# Designing a minibinder against ribonuclease P protein

The target was the ribonuclease P protein component from Idiomarina loihiensis.

Target sequence: MHKSISYGRELRLLTPSHFQTVFSNPPVKAVTAHVTMLATPNELGHPRIGVTVSKKRAKRAVDRNRIKRQIRETFRLRQHKIPAFDIVIIAKQGIVEQDNAALRDTLNYLWRKLAKRCEQYQSRS

Starting binder sequence: MEIKKEVEIDGIKFTLKYIDGEYFGYDIQGILIEKEGNKPFFLLIDDDDDGKYIIDEKRLDSINEELKNVSKKTIEKLKKEIKEFVEEVNKRQ

The predicted pose of the binder on its target:
Amino acid sequence: MHKSISYGRELRLLTPSHFQTVFSNPPVKAVTAHVTMLATPNELGHPRIGVTVSKKRAKRAVDRNRIKRQIRETFRLRQHKIPAFDIVIIAKQGIVEQDNAALRDTLNYLWRKLAKRCEQYQSRS
Amino acid sequence: MEIKKEVEIDGIKFTLKYIDGEYFGYDIQGILIEKEGNKPFFLLIDDDDDGKYIIDEKRLDSINEELKNVSKKTIEKLKKEIKEFVEEVNKRQ
């Protein structure tokens, strides 16, 4: 059976309360110099993501859209390997200087690290 | 520079604030909505293909859950005011 790798509406973290829950003492984090991922369990059977790239971190809209696209695309391709957590991805200082290849490598590393930490959190609970 | 707007809709006062910086302890970008008697809530901003700020329509629709004590009629007017506020933010950028 081939699972869809589309990035549909159900995979998007939309509501204010869901974002606030992730920001309010998230049990799982994965961090590099340029990207932070925060995660809290959900009960949906699949992950959801919310992406924020502030103007402070990427002044030009073309850069914000490039970064968001890389975050969403790397997630889309790995969505079935990530536990059912609500996840917020936050751009940090210096991210704009990463080209697409470096950013993709960083994000794939972070997705793997986050998934492992989510699994560890679930087994300890 | 803070960008904000106060609106009154069907006798109810709302404050809209554009945030581009630290909130929740992290650097985020979006619109904070305040109403007396309700907990403030935050809507993330996205960029369209032309680089203009927008709020996803499904994200706008989610405000019904944050404002269960407000009529649907008033909420629909608020959604229009939020969209107009985002356009004002675009003009000031």

All structures and binding effects described here were predicted by computation, and none was measured.

## Asp49Pro

Changing Asp49 to proline in a binder loop left predicted affinity about the same. Neither residue made a steady contact with the target, so there was apparently little to lose by removing the charge or to gain by stiffening the backbone. The starting design remained the parent sequence.

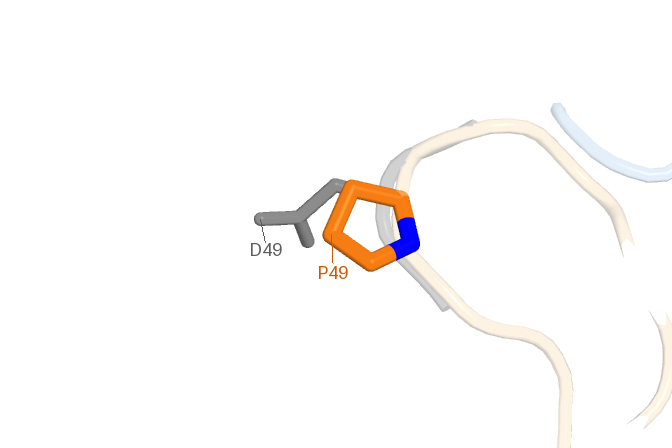
Asp49Pro is shown with the old side chain in gray and the new one in orange; target residues, blue in other close-ups, are too distant to appear. Here and below, any dashes link polar atoms that lie close in one sampled model; the discussion ignores those that don't recur across predictions.

## Asn64Leu

The Asn64Leu mutant, in the binder's first helix, had higher predicted affinity and became the parent sequence. Neither side chain touched the target consistently, so direct contact did not explain the gain. Elsewhere, binder Tyr23, Phe24 and Asp27 gained packing against target Phe23, Ser24 and Arg57, respectively, while some contacts with target Leu14, Thr15 and Pro16 disappeared. Leucine favors helices more than asparagine does and may have acted through the binder's own structure.

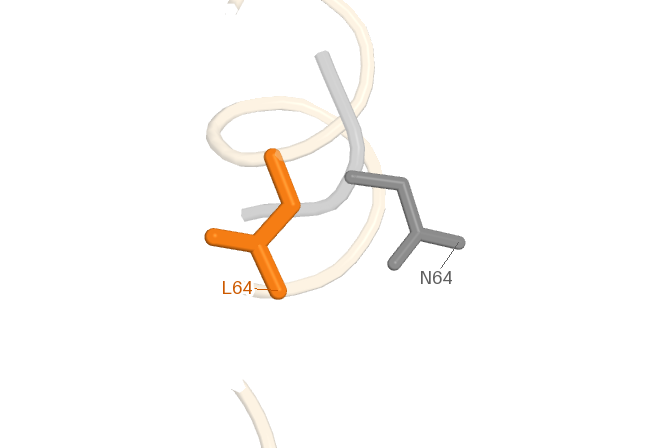
Asn64Leu is shown with no target residue near enough to draw.

## Tyr26Gly

Predicted affinity was far lower with Tyr26Gly, in the binder's third strand. The tyrosine had rested on a hydrophobic patch formed by target Phe23, Leu38 and Ile90, and without it the binder could not be placed reliably. Glycine offers no side chain to cover such a patch and may also have loosened the strand.

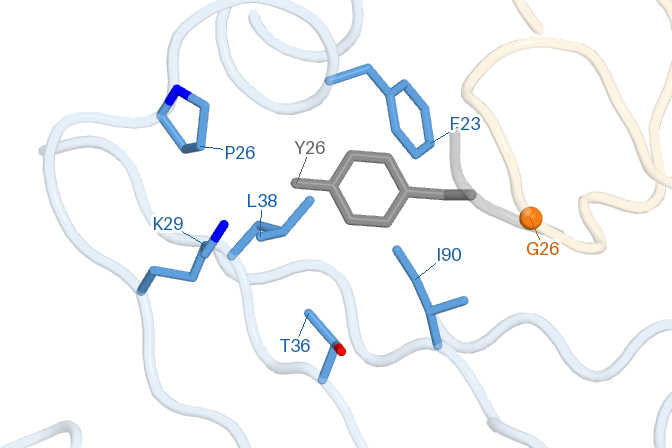
Tyr26Gly is overlaid on the parent's pose, with target residues including Phe23, Leu38 and Ile90.

## Leu44His

The loop change Leu44His was inferior to the parent sequence by the score. Leucine had packed against target Phe19 and Gly50, whereas histidine formed a hydrogen bond to the backbone of target Val53's neighbor-but-one, Val51. Nearby, binder Asp47 lost its hydrogen bond to target Asn65, and binder Asp49 left target Val62. The new polar bond probably did not repay the loss of nonpolar packing.

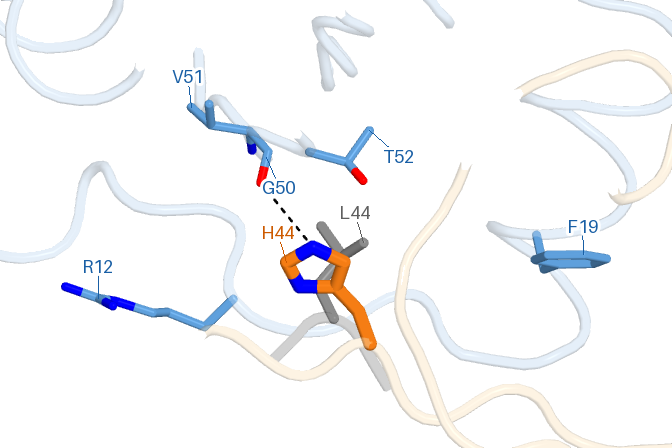
Leu44His is shown among target Arg12, Phe19, Gly50, Val51 and Thr52.

## Tyr26Val

With Tyr26Val, predicted affinity fell far below that of the parent sequence. As with glycine, no dependable binding arrangement emerged. Valine is hydrophobic and well suited to strands, so those properties alone seemed insufficient. Covering target Phe23, Leu38 and Ile90 probably required the reach and broad face of the aromatic ring.

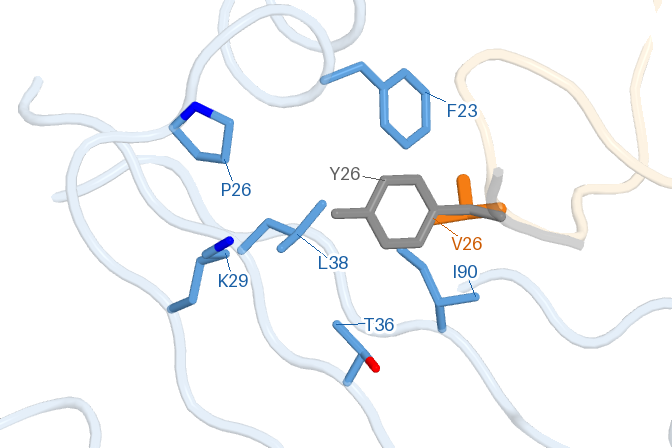
Tyr26Val appears beside target residues including Phe23, Thr36, Leu38 and Ile90.

## Tyr53Trp

Enlarging a binder loop residue through Tyr53Trp lowered predicted affinity. Tyrosine had only grazed target Lys55, and tryptophan packed against it. However, binder Asp20 lost its own packing on that lysine, and binder Asp27 lost packing on target Arg57. Although binder Gln29 gained contacts, the larger ring may have displaced more useful interactions than it supplied.

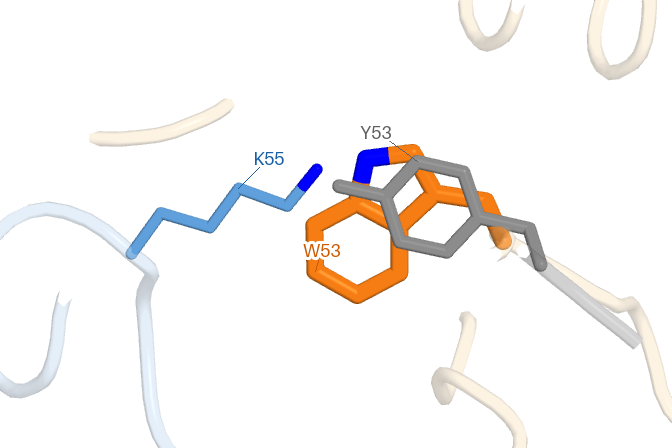
Tyr53Trp is shown next to target Lys55.

## Asp27His

Asp27His, in the third strand, proved inferior by the score. Aspartate had formed a salt bridge with target Arg57. Histidine packed against target Lys56 and Arg57 and hydrogen-bonded to target Ser54, but the salt bridge was gone, as was the hold of binder Asp20 on target Lys55. This basic target loop appeared to prefer a negative charge to a mostly neutral ring.

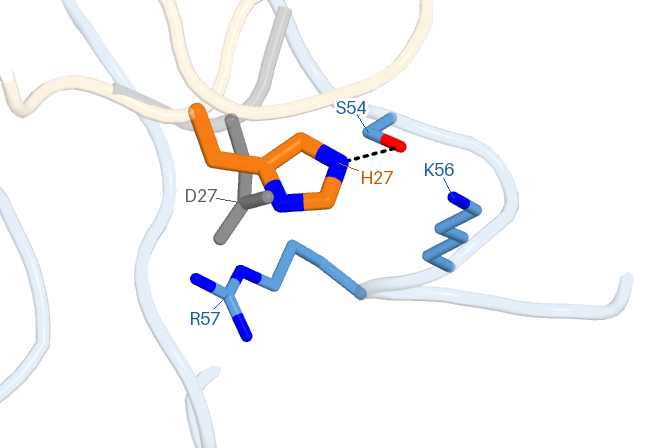
Asp27His is drawn with target Ser54, Lys56 and Arg57.

## Ile63Ser

Lower predicted affinity followed the Ile63Ser change in the first helix. Serine kept isoleucine's contact with target Pro16 and added a hydrogen bond to the backbone of target Leu14, while binder Asp27 lost packing on target Arg57. A hydroxyl must give up water to bond at an interface, so the new bond may have been worth less than isoleucine's nonpolar fit.

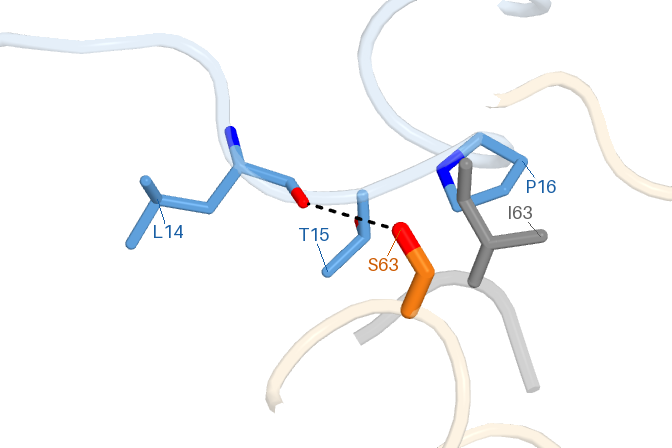
Ile63Ser appears alongside target Leu14, Thr15 and Pro16.

## Asp46Val

The Asp46Val mutant was far inferior by the score. From the binder's acidic loop, aspartate had made salt bridges with target Lys68 and Arg72; valine merely brushed the lysine. Binder contacts with target Pro16 and Phe19 and a hydrogen bond to target Asn65 were also lost. Charge pairing with this target helix probably anchored more than the loop itself.

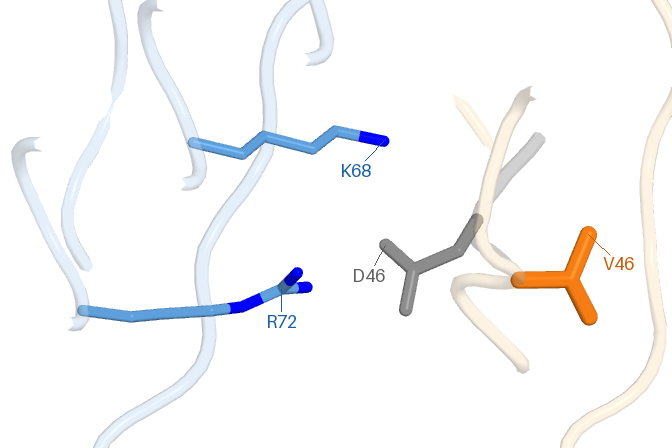
Asp46Val is shown with target Lys68 and Arg72.

## Tyr18Asp

In the second strand, Tyr18Asp gave lower predicted affinity. Tyrosine had lightly touched target Lys55, and aspartate found no steady partner despite its complementary charge. The packing on target Phe23, Ser24 and Arg57 that had arrived with Asn64Leu disappeared. The residue's own contacts explained little, which suggested an indirect effect, perhaps because aspartate suits strands poorly.

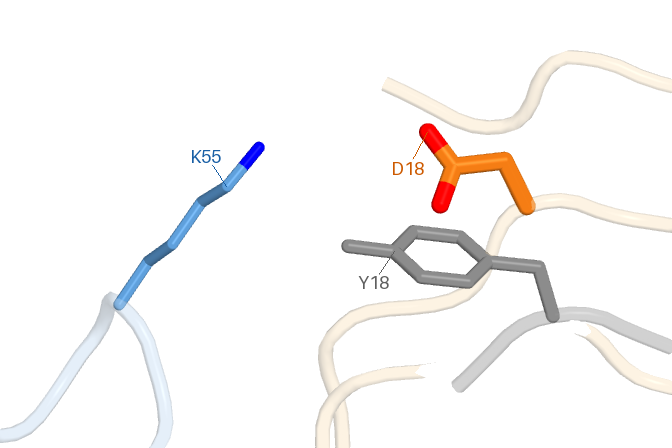
Tyr18Asp is drawn near target Lys55.

## Asp20Leu

Predicted affinity was much lower for Asp20Leu, also in the second strand. Aspartate had nestled against target Ser54 and Lys55 and hydrogen-bonded to the lysine's backbone. Leucine, whose side chain cannot make that bond, only skimmed both residues. Other binder residues picked up contacts with target Lys55, but the acidic loop lost backbone hydrogen bonds to target Asn65. The short polar side chain may have helped position the wider interface.

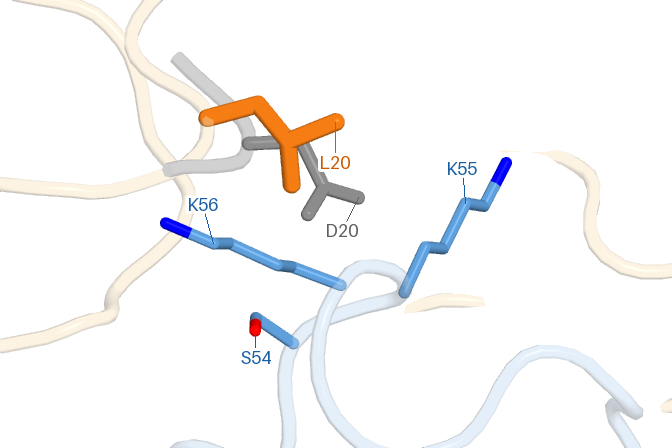
Asp20Leu is shown beside target Ser54, Lys55 and Lys56.

## Ile28Tyr

By the score, the third-strand mutant Ile28Tyr was far inferior to the parent sequence. Isoleucine had packed against target Phe23 and Thr52, and with tyrosine the complex could not be modelled with confidence. The longer, hydroxyl-bearing ring may not have fitted that space, although there were no reliable new contacts to confirm this.

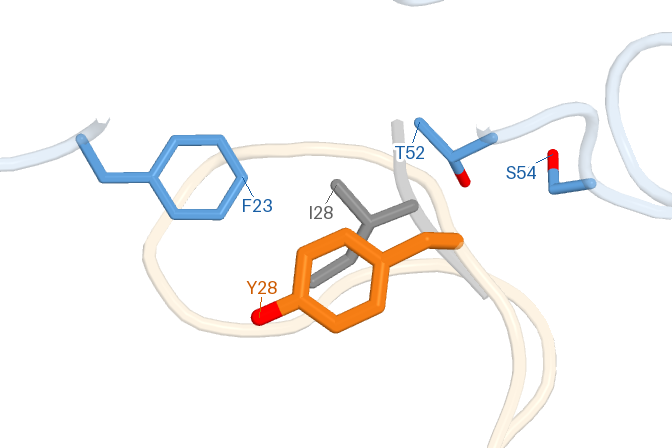
Ile28Tyr appears with target Phe23, Thr52 and Ser54.

## Phe24Met

The loop change Phe24Met gave far higher predicted affinity and joined Asn64Leu in the parent sequence. Phenylalanine had lain against target Gln20, Phe23 and Ser24, whereas methionine contacted the rings of target Phe19 and Phe23. Its flexible, nonpolar chain plausibly fitted this aromatic surface better than a rigid ring did.

The surroundings rearranged as well. Binder Tyr23 moved from target Phe23 to Phe19, binder Leu44 left target Phe19, and binder Phe41 gained packing on target Leu13 and Thr15. Part of the benefit may have come from this wider repacking.

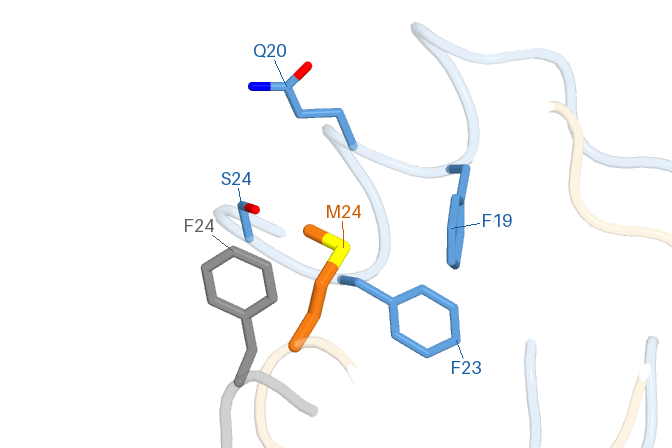
Phe24Met is shown with target Phe19, Gln20, Phe23 and Ser24.

## Asp47Tyr

Compared with the new parent sequence, Asp47Tyr had far lower predicted affinity. This loop aspartate had made a salt bridge with target Arg64 and a backbone hydrogen bond to target Asn65. Tyrosine packed against target Arg64 and Lys68 and hydrogen-bonded to that arginine and to the backbone of target Val53. The binder shifted, however, and its Met24 lost contact with target Phe19. The new contacts apparently could not offset the lost charge pair and altered seating.

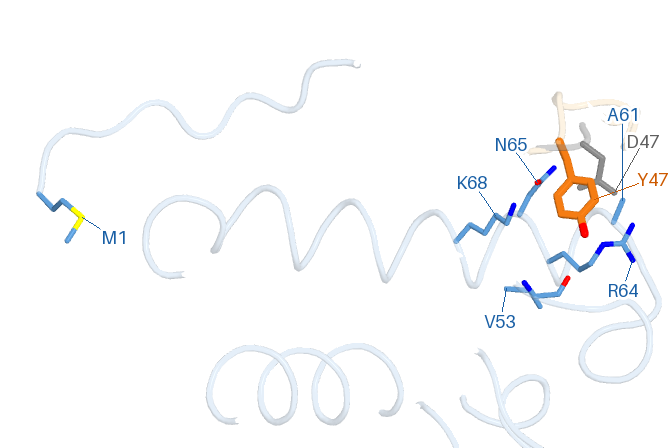
Asp47Tyr is drawn among target residues including Val53, Arg64, Asn65 and Lys68.

## Phe42Tyr

Adding a hydroxyl through Phe42Tyr, in the fourth strand, made the binder inferior by the score. Phenylalanine had packed against target Leu14 and Phe19 and shared a backbone-to-backbone hydrogen bond with that leucine. Tyrosine instead touched target Phe19 and Phe23, without the backbone bond, and binder Arg59 lost its salt bridge with target Glu10. Accommodating the polar tip may have pulled the strand out of position.

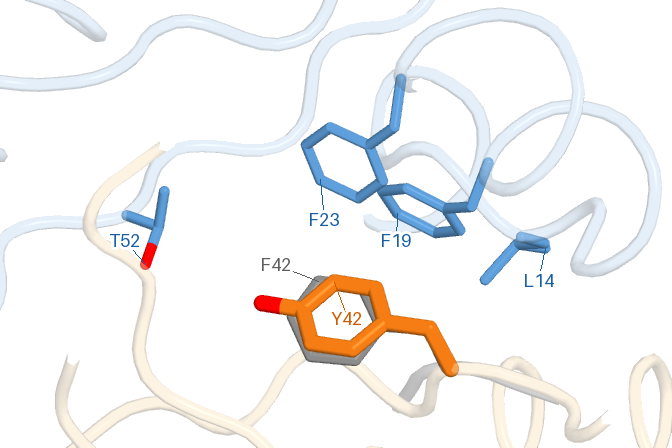
Phe42Tyr appears with target Leu14, Phe19, Phe23 and Thr52.

## Asp20Glu

Asp20Glu brought a large drop in predicted affinity. Glutamate retained the charge and the packing on target Lys55, but lost the hydrogen bond to that residue's backbone and the contact with target Ser54. Together with Asp20Leu, this suggested that the position depended on aspartate's exact reach, with negative charge alone being insufficient.

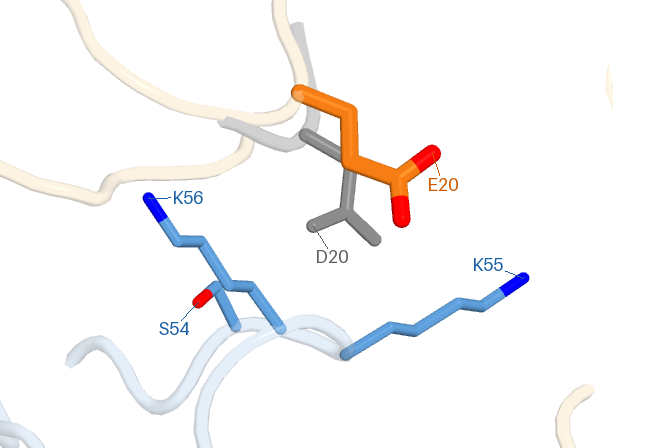
Asp20Glu is shown next to target Ser54, Lys55 and Lys56.

## Arg59Val

The helix mutant Arg59Val had lower predicted affinity than the parent sequence. Arginine had packed against target Tyr7 and Arg12 and formed a salt bridge with target Glu10, while lying near the like charges of target Lys3 and Arg12. Valine scarcely reached target Arg12 and Leu13. Any relief from repulsion was probably outweighed by the lost packing and salt bridge.

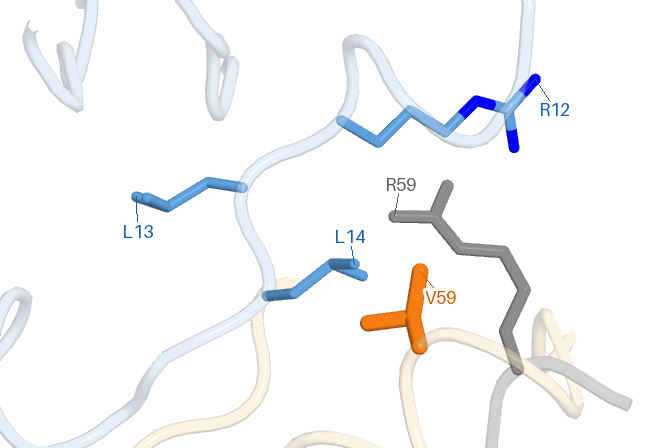
Arg59Val is shown with the old binder overlaid on the new pose, near target Arg12, Leu13 and Leu14.

## Ile63Tyr

Ile63Tyr, in the same helix, was inferior by the score. In this parent sequence, isoleucine touched target Arg12 and Leu13, and tyrosine kept only the arginine contact. Since serine had also fared worse in the earlier parent, the position seemed to favor a medium-sized aliphatic side chain.

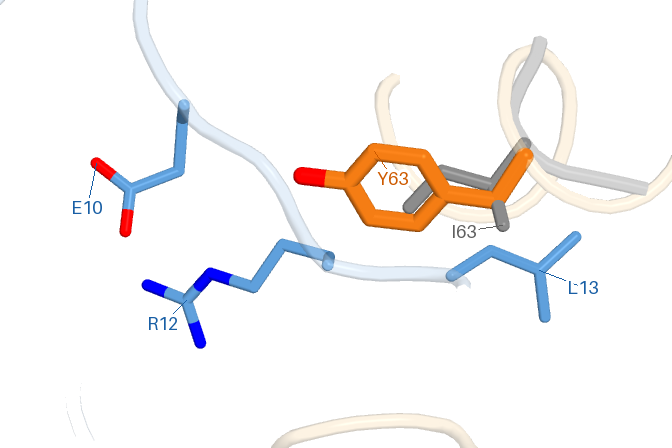
Ile63Tyr is drawn with target Glu10, Arg12 and Leu13.

## The final design

The best design carried Asn64Leu and Phe24Met, and its predicted affinity was far higher than that of the starting binder. Its interface was modelled with confidence.

Final binder sequence: MEIKKEVEIDGIKFTLKYIDGEYMGYDIQGILIEKEGNKPFFLLIDDDDDGKYIIDEKRLDSILEELKNVSKKTIEKLKKEIKEFVEEVNKRQ

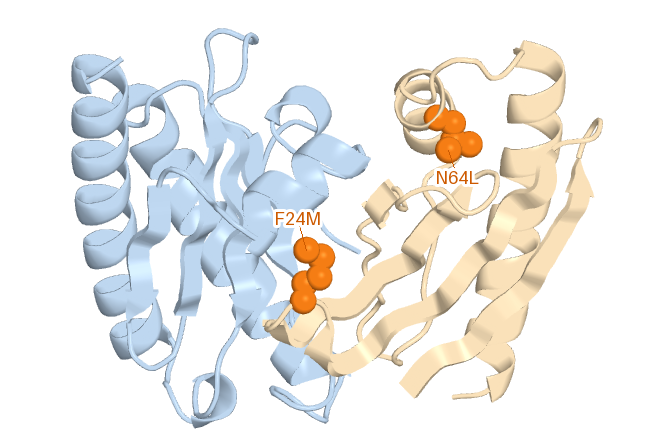
The whole final complex is shown with the target in pale blue, the binder in pale orange, and the side chains from Phe24Met and Asn64Leu as orange spheres.

## What this target wants from a binder

The predictions favored closely fitted hydrophobic side chains over the target's nonpolar surface. Binder position 26 called for a large aromatic residue against target Phe23, Leu38 and Ile90, and position 24 did better with flexible methionine against target Phe19 and Phe23. Binder Ile28, Phe42, Leu44 and Ile63 extended this packing, with Phe42 and Leu44 also pairing backbone to backbone with target Leu14 and Arg12. Leucine was favored at binder position 64 without steady target contact.

Opposite the target's basic regions, the predictions favored aspartates: binder Asp27 for target Arg57, binder Asp46 for target Arg12, Lys68 and Arg72, and binder Asp47 for target Arg64. Binder position 20 appeared to need aspartate's short reach to bond with the backbone of target Lys55, while binder Arg59 supplied a long, positive partner for target Glu10.

The changes to avoid, according to the predictions, were shrinking binder Tyr26, removing those charges, lengthening binder Asp20, and putting polar groups or bulkier rings into the fitted hydrophobic positions. An added hydrogen bond or packing contact often came with lower predicted affinity when an existing salt bridge, backbone bond or nonpolar fit was lost in exchange.